Client: The target is a VapC family toxin of a type II toxin-antitoxin system from Actinomycetes, possibly one domain of it.

Target sequence: MSSVLLDTHVVLWLATSPERVPPNLTASLTKAEHLFVSPVSAFELAQKARFGRLPQAEAVLARWGELLERMIATELPLTGSEMLHAGSLRWEHRDPFDRLIVAQAQLFGLTVATKDEAIRGFGAVSCEAWE

Starting antibody Fv: VH: EVQLVESGGGLVKPGGSLKLSCAASGFTFSEYHMSWVRQTPEKRLEWVAMIYYSGSKKYYPDSVKGRFTISRDNAKNTLYLQMSSLRSEDTAMYYCARPGFLDYIFYWGQGTLVTVSS VL: DIQMTQSPASQSASLGESVTITCLASQTMLSNLAWYQQKPGKSPQLLIYAVNTLADGVPSRFSGSGSGTKFSFKISSLQAEDFVSYYCQQDNFNTWTFGGGTKLEIK

Backbone model:
């Protein structure tokens, strides 16, 4: 039984377009011992919705707490030490959201559910199979 | 094994009241949201009520809001549906249901029949 | 509120054939589509959730697909036990909307 941190697009897709998540991964997440979501994902979704780039995100943001409860997911705390860790990662990838996801996964000992090839290729965290 | 056993159905006249019970076993009841779903004589499925694991939030469709009250007793592992001001269109098989991940209903009881007739 | 239009209402088919059932939602919903099977005299049972994910123990001849507002459910190589009723369901976050059902009958 794994404890899994959901990347932003996985949270969004499970809620709005679950066919974009591989069925085997969805089944695995349903059986995971613990699911986690980062506050970083709420920020990323809010930013993209504000720029008009992700209209389905408004529904997710309007009911963020209820969505997490319905996913049976725990929202991770976000601290300054986690921000320092993320900023200090020896990784050329500059996306601050991805760096924070990786940093939190390392600090909490979590596997990451993500399609993002930069995260999957970094090798600093275990990732759920995307298939 | 998860089991949900409904009771309390029967014949009632329009305007009457009835209280349904659902005895739950095989899981930690207090950790799960619970729901009632009904099936009309025309075989339509209709959601009726949902209650959070703690009892802190309750939701109803407009068709029953104000007339039905969902409640739970986590010490007795029992879900309830108090129905009042019953109408003929409330005639249905009432199922106790346990939603899971994103409210998909992984477990259903066997149902209890409510008939509202003059 | 979201309306679910399920079609057909009934369908005849022979053993070994394939059938497809369709559900149309009147608008895109926050949470997603499931398919339930109901045998006569029994409660519904979950077959597919999250559009295309099979519930535990469900045979692979059942499949789901779709996106947006149009969703399909397919049974390949029909078995005798498959000639029962099927319902789609979509979740509008604090409300659940079911399709009208499809009764599958053997020719």
């Amino acid at each position: 039984m794994s404890s899994v941190l959901l990347d932003t697009h996985v949270v969004l897709w499970l809620a709005t377009s679950p066919e974009r998540v591989p069925p085997n991964l969805t089944a695995s997440l349903t059986k995971a011992e613990h699911l986690f979501v980062s506050p970083v994902s709420a920020f990323e979704l809010a930013q993209k919705a504000r720029f008009g780039r992700l209209p389905q995100a408004e529904a997710v943001l309007a009911r963020w707490g209820e969505l997490l409860e319905r996913m049976i997911a725990t929202e991770l705390p976000l601290t300054g030490s986690e921000m320092l860790h993320a900023g200090s990662l020896r990784w050329e990838h500059r996306d601050p959201f991805d760096r924070l996801i990786v940093a939190q996964a390392q600090l909490f000992g979590l596997t990451v559910a993500t399609k993002d090839e930069a995260i999957r290729g970094f090798g600093a965290v275990s990732c759920e199979a995307w298939e | 094994e998860v089991q949900l056993v409904e009771s309390g159905g029967g014949l009632v006249k329009p305007g009457g009241s009835l209280k349904l019970s659902c005895a739950a076993s095989g899981f930690t009841f207090s950790e799960y949201h619970m729901s009632w779903v009904r099936q009309t004589p025309e075989k339509r499925l209709e959601w009726v009520a949902m209650i959070y694991y703690s009892g802190s939030k309750k939701y109803y469709p407009d068709s029953v809001k104000g007339r039905f009250t969902i409640s739970r007793d986590n010490a007795k592992n029992t879900l309830y549906l108090q129905m009042s001001s019953l109408r003929s269109e409330d005639t249905a098989m009432y199922y106790c249901a346990r939603p899971g991940f994103l409210d998909y209903i992984f477990y259903w009881g066997q149902g209890t029949l409510v008939t509202v007739s003059s | 509120d979201i309306q679910m239009t399920q079609s057909p209402a009934s369908q005849s088919a022979s053993l070994g054939e394939s059938v497809t059932i369709t559900c149309l939602a009147s608008q895109t919903m926050l949470s997603n589509l499931a398919w339930y099977q109901q045998k006569p005299g029994k409660s519904p049972q979950l077959l597919i959730y999250a559009v295309n994910t099979l519930a535990d123990g469900v045979p692979s001849r059942f499949s789901g697909s779709g996106s947006g507002t149009k969703f399909s459910f397919k049974i390949s190589s029909l078995q005798a036990e498959d000639f029962v009723s099927y319902y789609c369901q979509q979740d509008n976050f604090n409300t659940w909307t079911f399709g009208g059902g499809t009764k599958l009958e053997i020719k």

Consultant: All structures and binding outcomes here are computed rather than measured.

Client: What does L:T53E do in the first round?

Consultant: H: and L: mark the binder's heavy and light chains, each numbered sequentially, and target residues have no prefix. L:Thr53, in CDR-L2, rests against Thr26 and Ala27. With glutamate, predicted affinity falls sharply, and no reliable binding arrangement emerges. There are no new contacts to interpret, but a long, charged side chain probably fits poorly against these small helical residues.

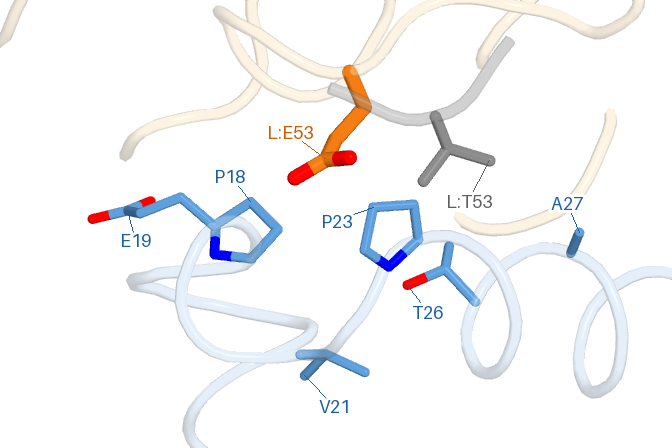
L:T53E near Pro23, Thr26 and Ala27, with the old side chain gray, the new one orange and target residues blue. The close-ups each come from a single predicted structure, whose polar contacts are dashed; the text goes by what most predictions agree on, which may be fewer bonds.

Client: And L:L30F, in CDR-L1?

Consultant: L:Leu30 lies against Ala59 and Val60. The modelled interface improves, so this design becomes the running best. Phenylalanine keeps those partners and also reaches Ala15 and Thr16, suggesting that the broader ring covers more of a largely nonpolar patch. L:Met29 picks up Pro55, while L:Val51 leaves Pro18 and L:Phe93 loses a backbone hydrogen bond to Arg70.

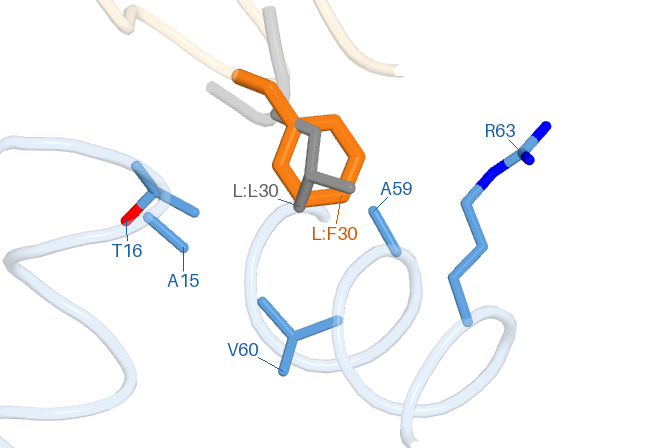
L:L30F with Ala15, Thr16, Ala59 and Val60.

Client: With that phenylalanine in place, what about L:N32W?

Consultant: L:Asn32, in the same loop, only grazes Leu14 and Ala15. The variant is predicted to bind more tightly, and the running best now carries both substitutions. Tryptophan hydrogen-bonds to the backbone of Ala15 and lies against Leu67 and Arg70. It probably fills underused space while its ring NH satisfies a backbone carbonyl, apparently outweighing a lost salt bridge between H:Lys57 and Glu66.

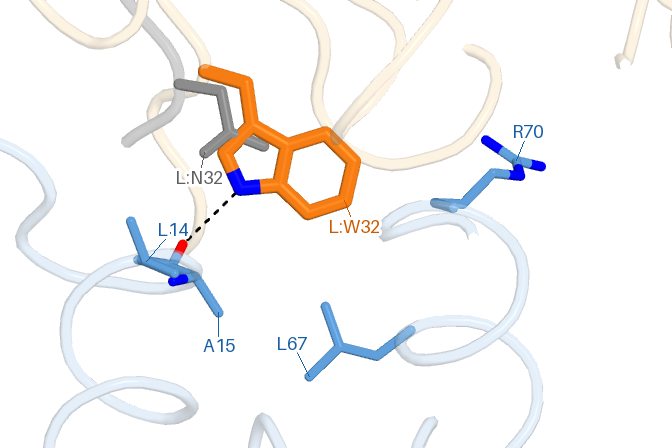
L:N32W among Leu14, Ala15, Leu67 and Arg70.

Client: How does H:F101Q fare in CDR-H3?

Consultant: H:Phe101 nestles among Leu14, Thr30, Leu35 and Met71. Predicted affinity falls, and phenylalanine stays. Glutamine makes a hydrogen bond to the backbone of Ala32 but gives up the ring's packing. H:His33 gains contact with Arg70 and Ile72, while H:Tyr52 and H:Leu102 lose their hydrogen bonds to Arg70. A polar amide seems a poor replacement for a ring in this hydrophobic pocket.

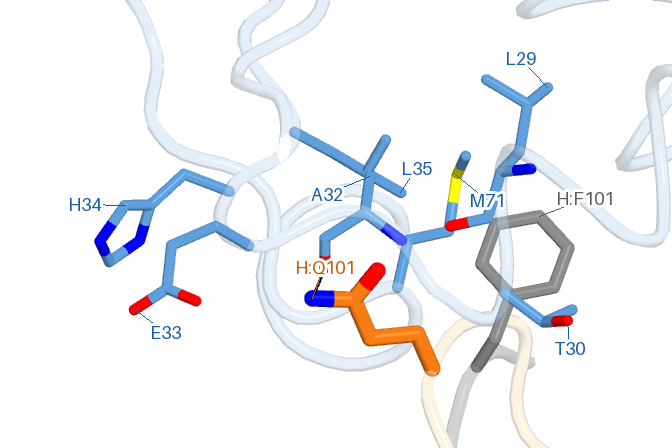
H:F101Q with Thr30, Ala32, Leu35 and Met71.

Client: What happens next door with H:L102F?

Consultant: H:Leu102 touches Leu14, Arg70 and Met71, and its backbone hydrogen-bonds to that of Arg70. Here the modelled interface deteriorates, so leucine is retained. Phenylalanine preserves the backbone bond and the contacts with Leu14 and Met71, but packs against Ala15 instead of Arg70. Elsewhere, L:Phe30 loses Val60 and H:Tyr52 loses its bond to Arg70, though L:Asp91 gains a salt bridge there. A rigid ring may suit this space less well than branched leucine.

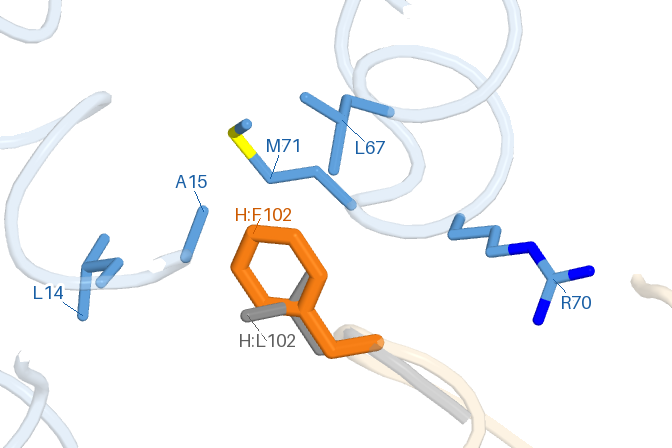
H:L102F beside Leu14, Ala15, Arg70 and Met71.

Client: What comes of L:A50W?

Consultant: L:Ala50, in CDR-L2, makes only glancing contact with Pro18, Glu19 and Thr26. This variant is predicted to bind much more weakly and is dropped. Tryptophan settles against Pro18, but the binder shifts: H:Phe101 loses Leu35, and the hydrogen bonds from H:Tyr52 and H:Leu102 to Arg70 disappear. There is probably too little room for the ring, so light contact need not mean a cavity to fill.

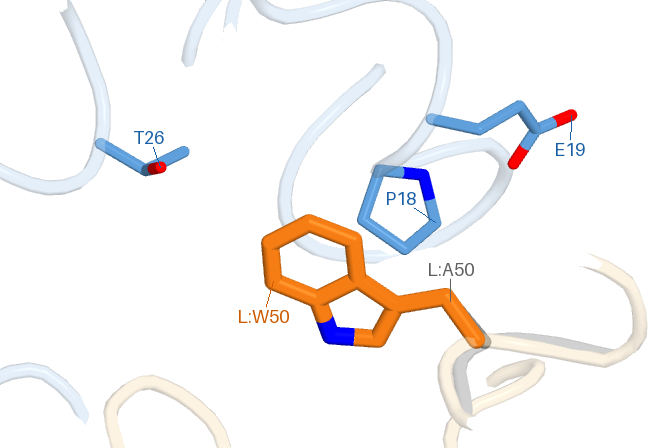
L:A50W near Pro18, Glu19 and Thr26, with the old binder laid onto the new pose.

Client: And H:Y52T, over in CDR-H2?

Consultant: In the running best, H:Tyr52 hydrogen-bonds to Glu69 and Arg70 and also leans on Arg70. The substitution brings a fall in predicted affinity and is not kept. Threonine touches Glu69 but makes neither bond, likely because it lacks tyrosine's reach. The binder moves, bringing H:His33 onto Arg70 and Ile72, while H:Phe101 loses Leu14 and Leu35 and H:Leu102 loses its backbone bond.

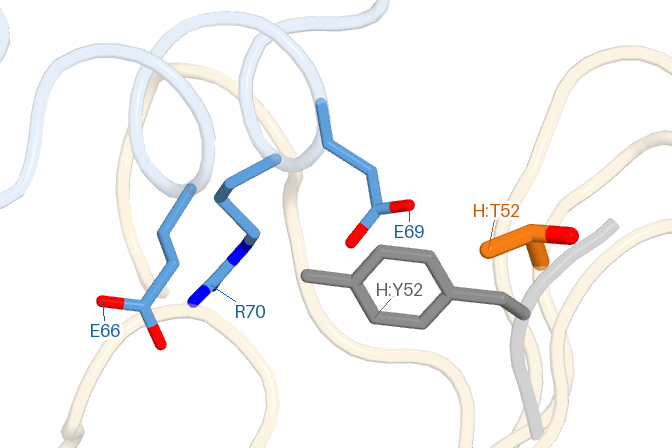
H:Y52T with Glu66, Glu69 and Arg70.

Client: What is the effect of H:F106Y?

Consultant: H:Phe106, in CDR-H3, has no consistent contact with the target. Adding the hydroxyl makes the modelled interface deteriorate, leaving the running best unchanged. Tyrosine reaches Thr30, and L:Trp32 gains a hydrogen bond to the backbone of Leu14, but H:Tyr52 loses its bond to Arg70. These mixed changes do not clearly explain the result.

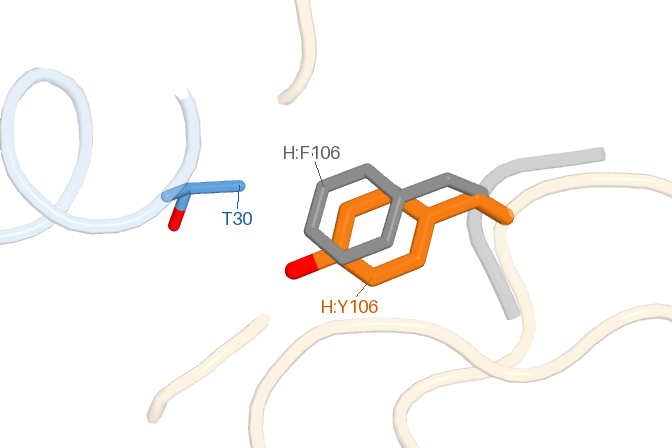
H:F106Y beside Thr30.

Client: How about H:L102Y?

Consultant: This again replaces the leucine that contacts Leu14, Arg70 and Met71 and forms the backbone bond to Arg70. The design is predicted to bind more weakly, so leucine remains. Tyrosine keeps all those interactions and adds Ala15 and Leu67, although H:Phe101 loses Met71. Its own contacts do not account for the decline. Since both aromatic replacements disturb another residue's packing, crowding is a plausible cause.

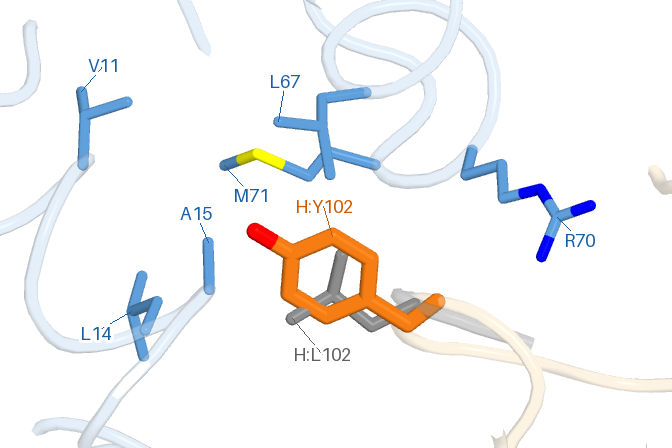
H:L102Y among Leu14, Ala15, Leu67, Arg70 and Met71.

Client: What does L:Y49A do in the framework?

Consultant: L:Tyr49 both presses against Thr30 and hydrogen-bonds to it. Predicted affinity falls steeply, and the tyrosine is kept. Alanine makes no lasting contact. Across the interface, H:Tyr52 and H:Leu102 lose their hydrogen bonds to Arg70 as H:His33 moves in on it. This framework residue appears to help seat the whole binder, though removing ring and hydroxyl together leaves open which matters more.

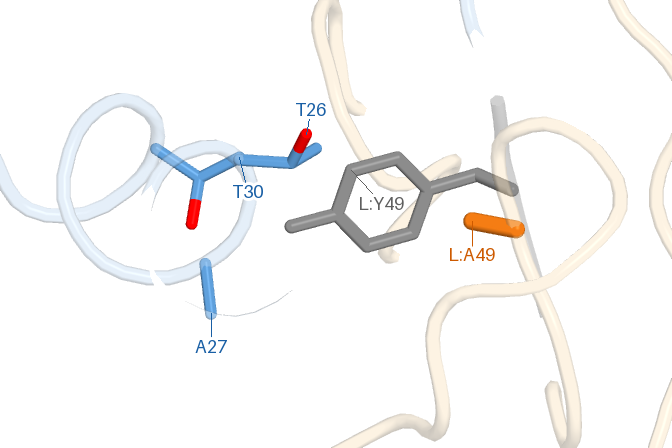
L:Y49A with Thr26, Ala27 and Thr30.

Client: And L:F93R, in CDR-L3?

Consultant: L:Phe93 lies across Arg63, Glu66, Leu67 and Arg70. The modelled interface deteriorates markedly, and the substitution is set aside. Arginine forms a salt bridge with Glu66, but also lies against Arg63, putting like charges close together, and no longer packs on Leu67 or Arg70. Repulsion and lost packing probably outweigh the new ion pair. A neutral ring can cover the nonpolar stems of charged side chains without that penalty.

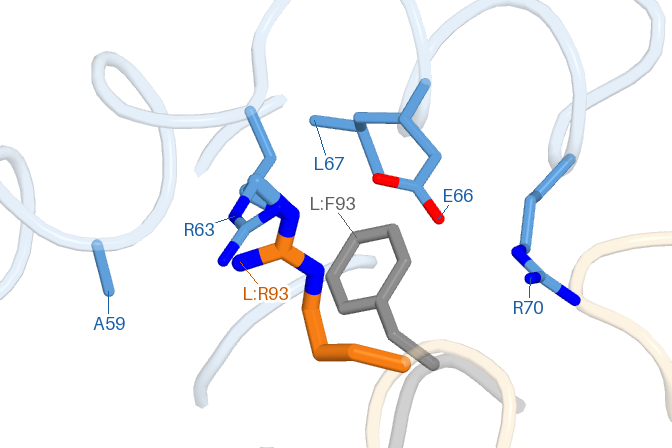
L:F93R among Arg63, Glu66, Leu67 and Arg70.

Client: What follows from H:G100F?

Consultant: H:Gly100, in CDR-H3, just brushes Arg70 and Ile72. Predicted affinity is essentially unchanged, so the running best keeps glycine. The ring meets Thr30 and Ile72, H:Phe101 exchanges Met71 for Leu29, and L:Asp91 gains a salt bridge with Arg70. The added contacts may simply offset the disturbance to the neighbouring phenylalanine.

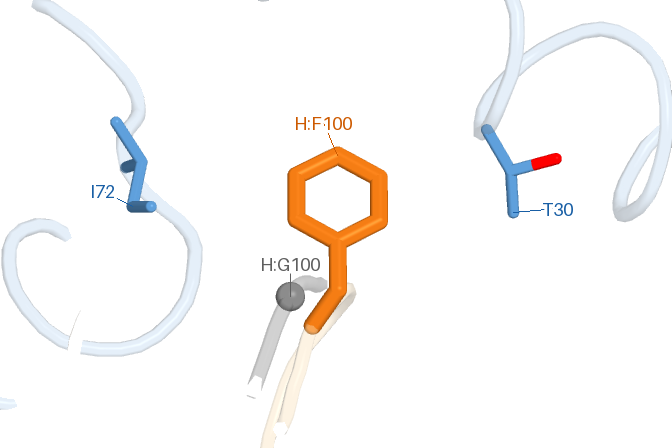
H:G100F with Thr30 and Ile72.

Client: Where does L:N94Y lead?

Consultant: L:Asn94, in CDR-L3, hydrogen-bonds to Arg70. With tyrosine, the binder is predicted to bind more weakly, and asparagine stays. The ring rests on Arg70 without making that bond, and H:Tyr52 loses its own bond to the same residue. L:Asp91 gains a salt bridge there, but a compact polar partner seems to suit this side of the arginine better than a ring.

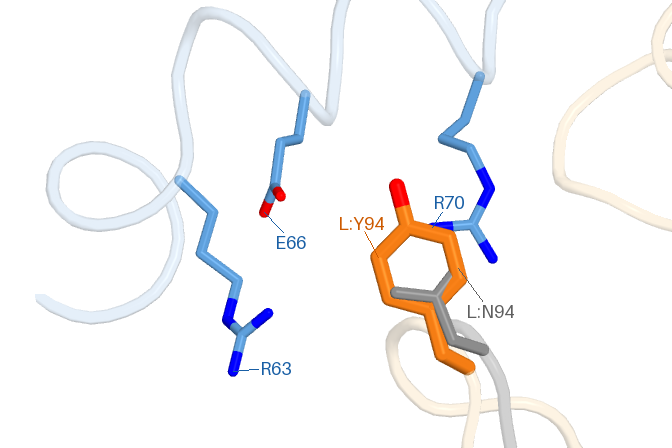
L:N94Y near Arg63, Glu66 and Arg70.

Client: What does L:T53E do now that the running best carries L:L30F+L:N32W?

Consultant: In this background, L:Thr53 sits against Pro23 as well as Thr26 and Ala27. Once more predicted affinity falls a long way, and threonine is retained. Again the binder cannot be placed with confidence. The repeat suggests that glutamate's size or charge is a problem at this spot that the CDR-L1 substitutions cannot overcome.

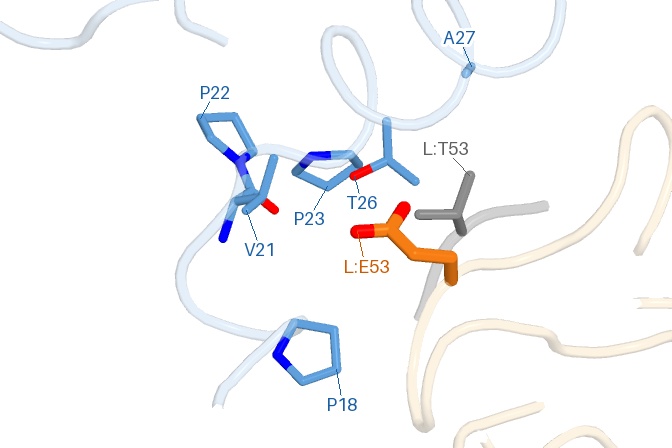
L:T53E beside Pro23, Thr26 and Ala27.

Client: And L:F30D?

Consultant: L:Phe30 spans Ala15, Thr16, Ala59 and Val60. The modelled interface deteriorates severely, so phenylalanine stays. Aspartate hardly reaches even Ala15, and L:Met29 loses Ala59. A short, charged side chain likely leaves this patch uncovered. That fits the predicted order here: phenylalanine first, leucine next and aspartate far behind.

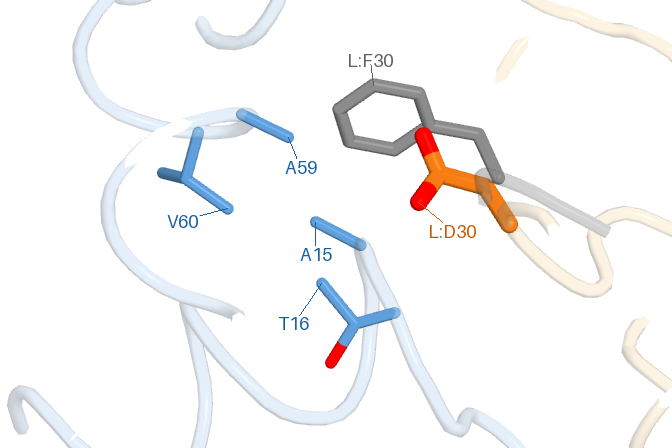
L:F30D with Ala15, Thr16, Ala59 and Val60.

Client: Which design comes out best overall?

Consultant: The one carrying L:L30F+L:N32W. It is predicted to bind far more tightly than the starting Fv, and its interface is modelled with confidence.

Final sequence: VH: EVQLVESGGGLVKPGGSLKLSCAASGFTFSEYHMSWVRQTPEKRLEWVAMIYYSGSKKYYPDSVKGRFTISRDNAKNTLYLQMSSLRSEDTAMYYCARPGFLDYIFYWGQGTLVTVSS VL: DIQMTQSPASQSASLGESVTITCLASQTMFSWLAWYQQKPGKSPQLLIYAVNTLADGVPSRFSGSGSGTKFSFKISSLQAEDFVSYYCQQDNFNTWTFGGGTKLEIK

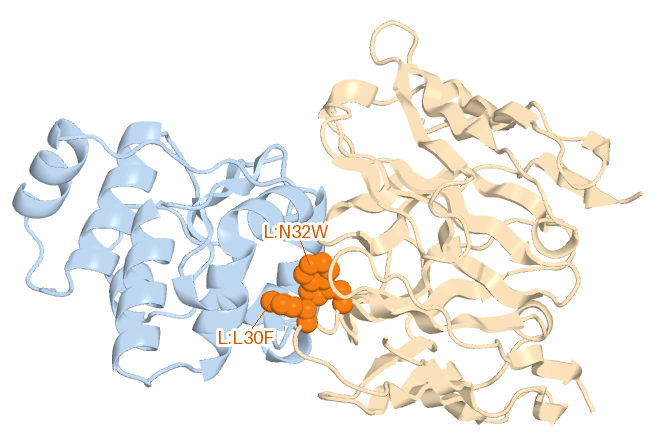
The whole final complex, with the target pale blue, the binder pale orange and the side chains that differ from the start as orange spheres.

Client: So what does this target want from a binder?

Consultant: The predictions favor broad nonpolar coverage of its helical face. That means aromatic side chains at L:Phe30, over Ala15, Thr16, Ala59 and Val60, and at L:Trp32, between Ala15, Leu67 and Arg70. They also favor H:Phe101 in the pocket by Leu14, Leu35 and Met71, branched H:Leu102 beside it, and neutral L:Phe93 across Arg63 and Leu67.

Arg70 is the polar centre, with hydrogen bonds from H:Tyr52, L:Asn94 and the backbone of H:Leu102. H:Asp103 forms a salt bridge with it, as L:Asp56 does with Lys31, though neither aspartate is varied here. Along the helix bearing Thr26 and Thr30, the predictions favor keeping L:Tyr49 and small, uncharged residues at L:Ala50 and L:Thr53.

They argue against acidic side chains at L:30 and L:53, positive charge beside Arg63, a polar residue in place of H:Phe101, and shortening H:Tyr52 or L:Tyr49. Rings at L:50, L:94 and H:102 are also disfavored, as is a hydroxyl at H:106. Extra bulk is predicted to help only where it adds contact while leaving the surrounding interface largely intact.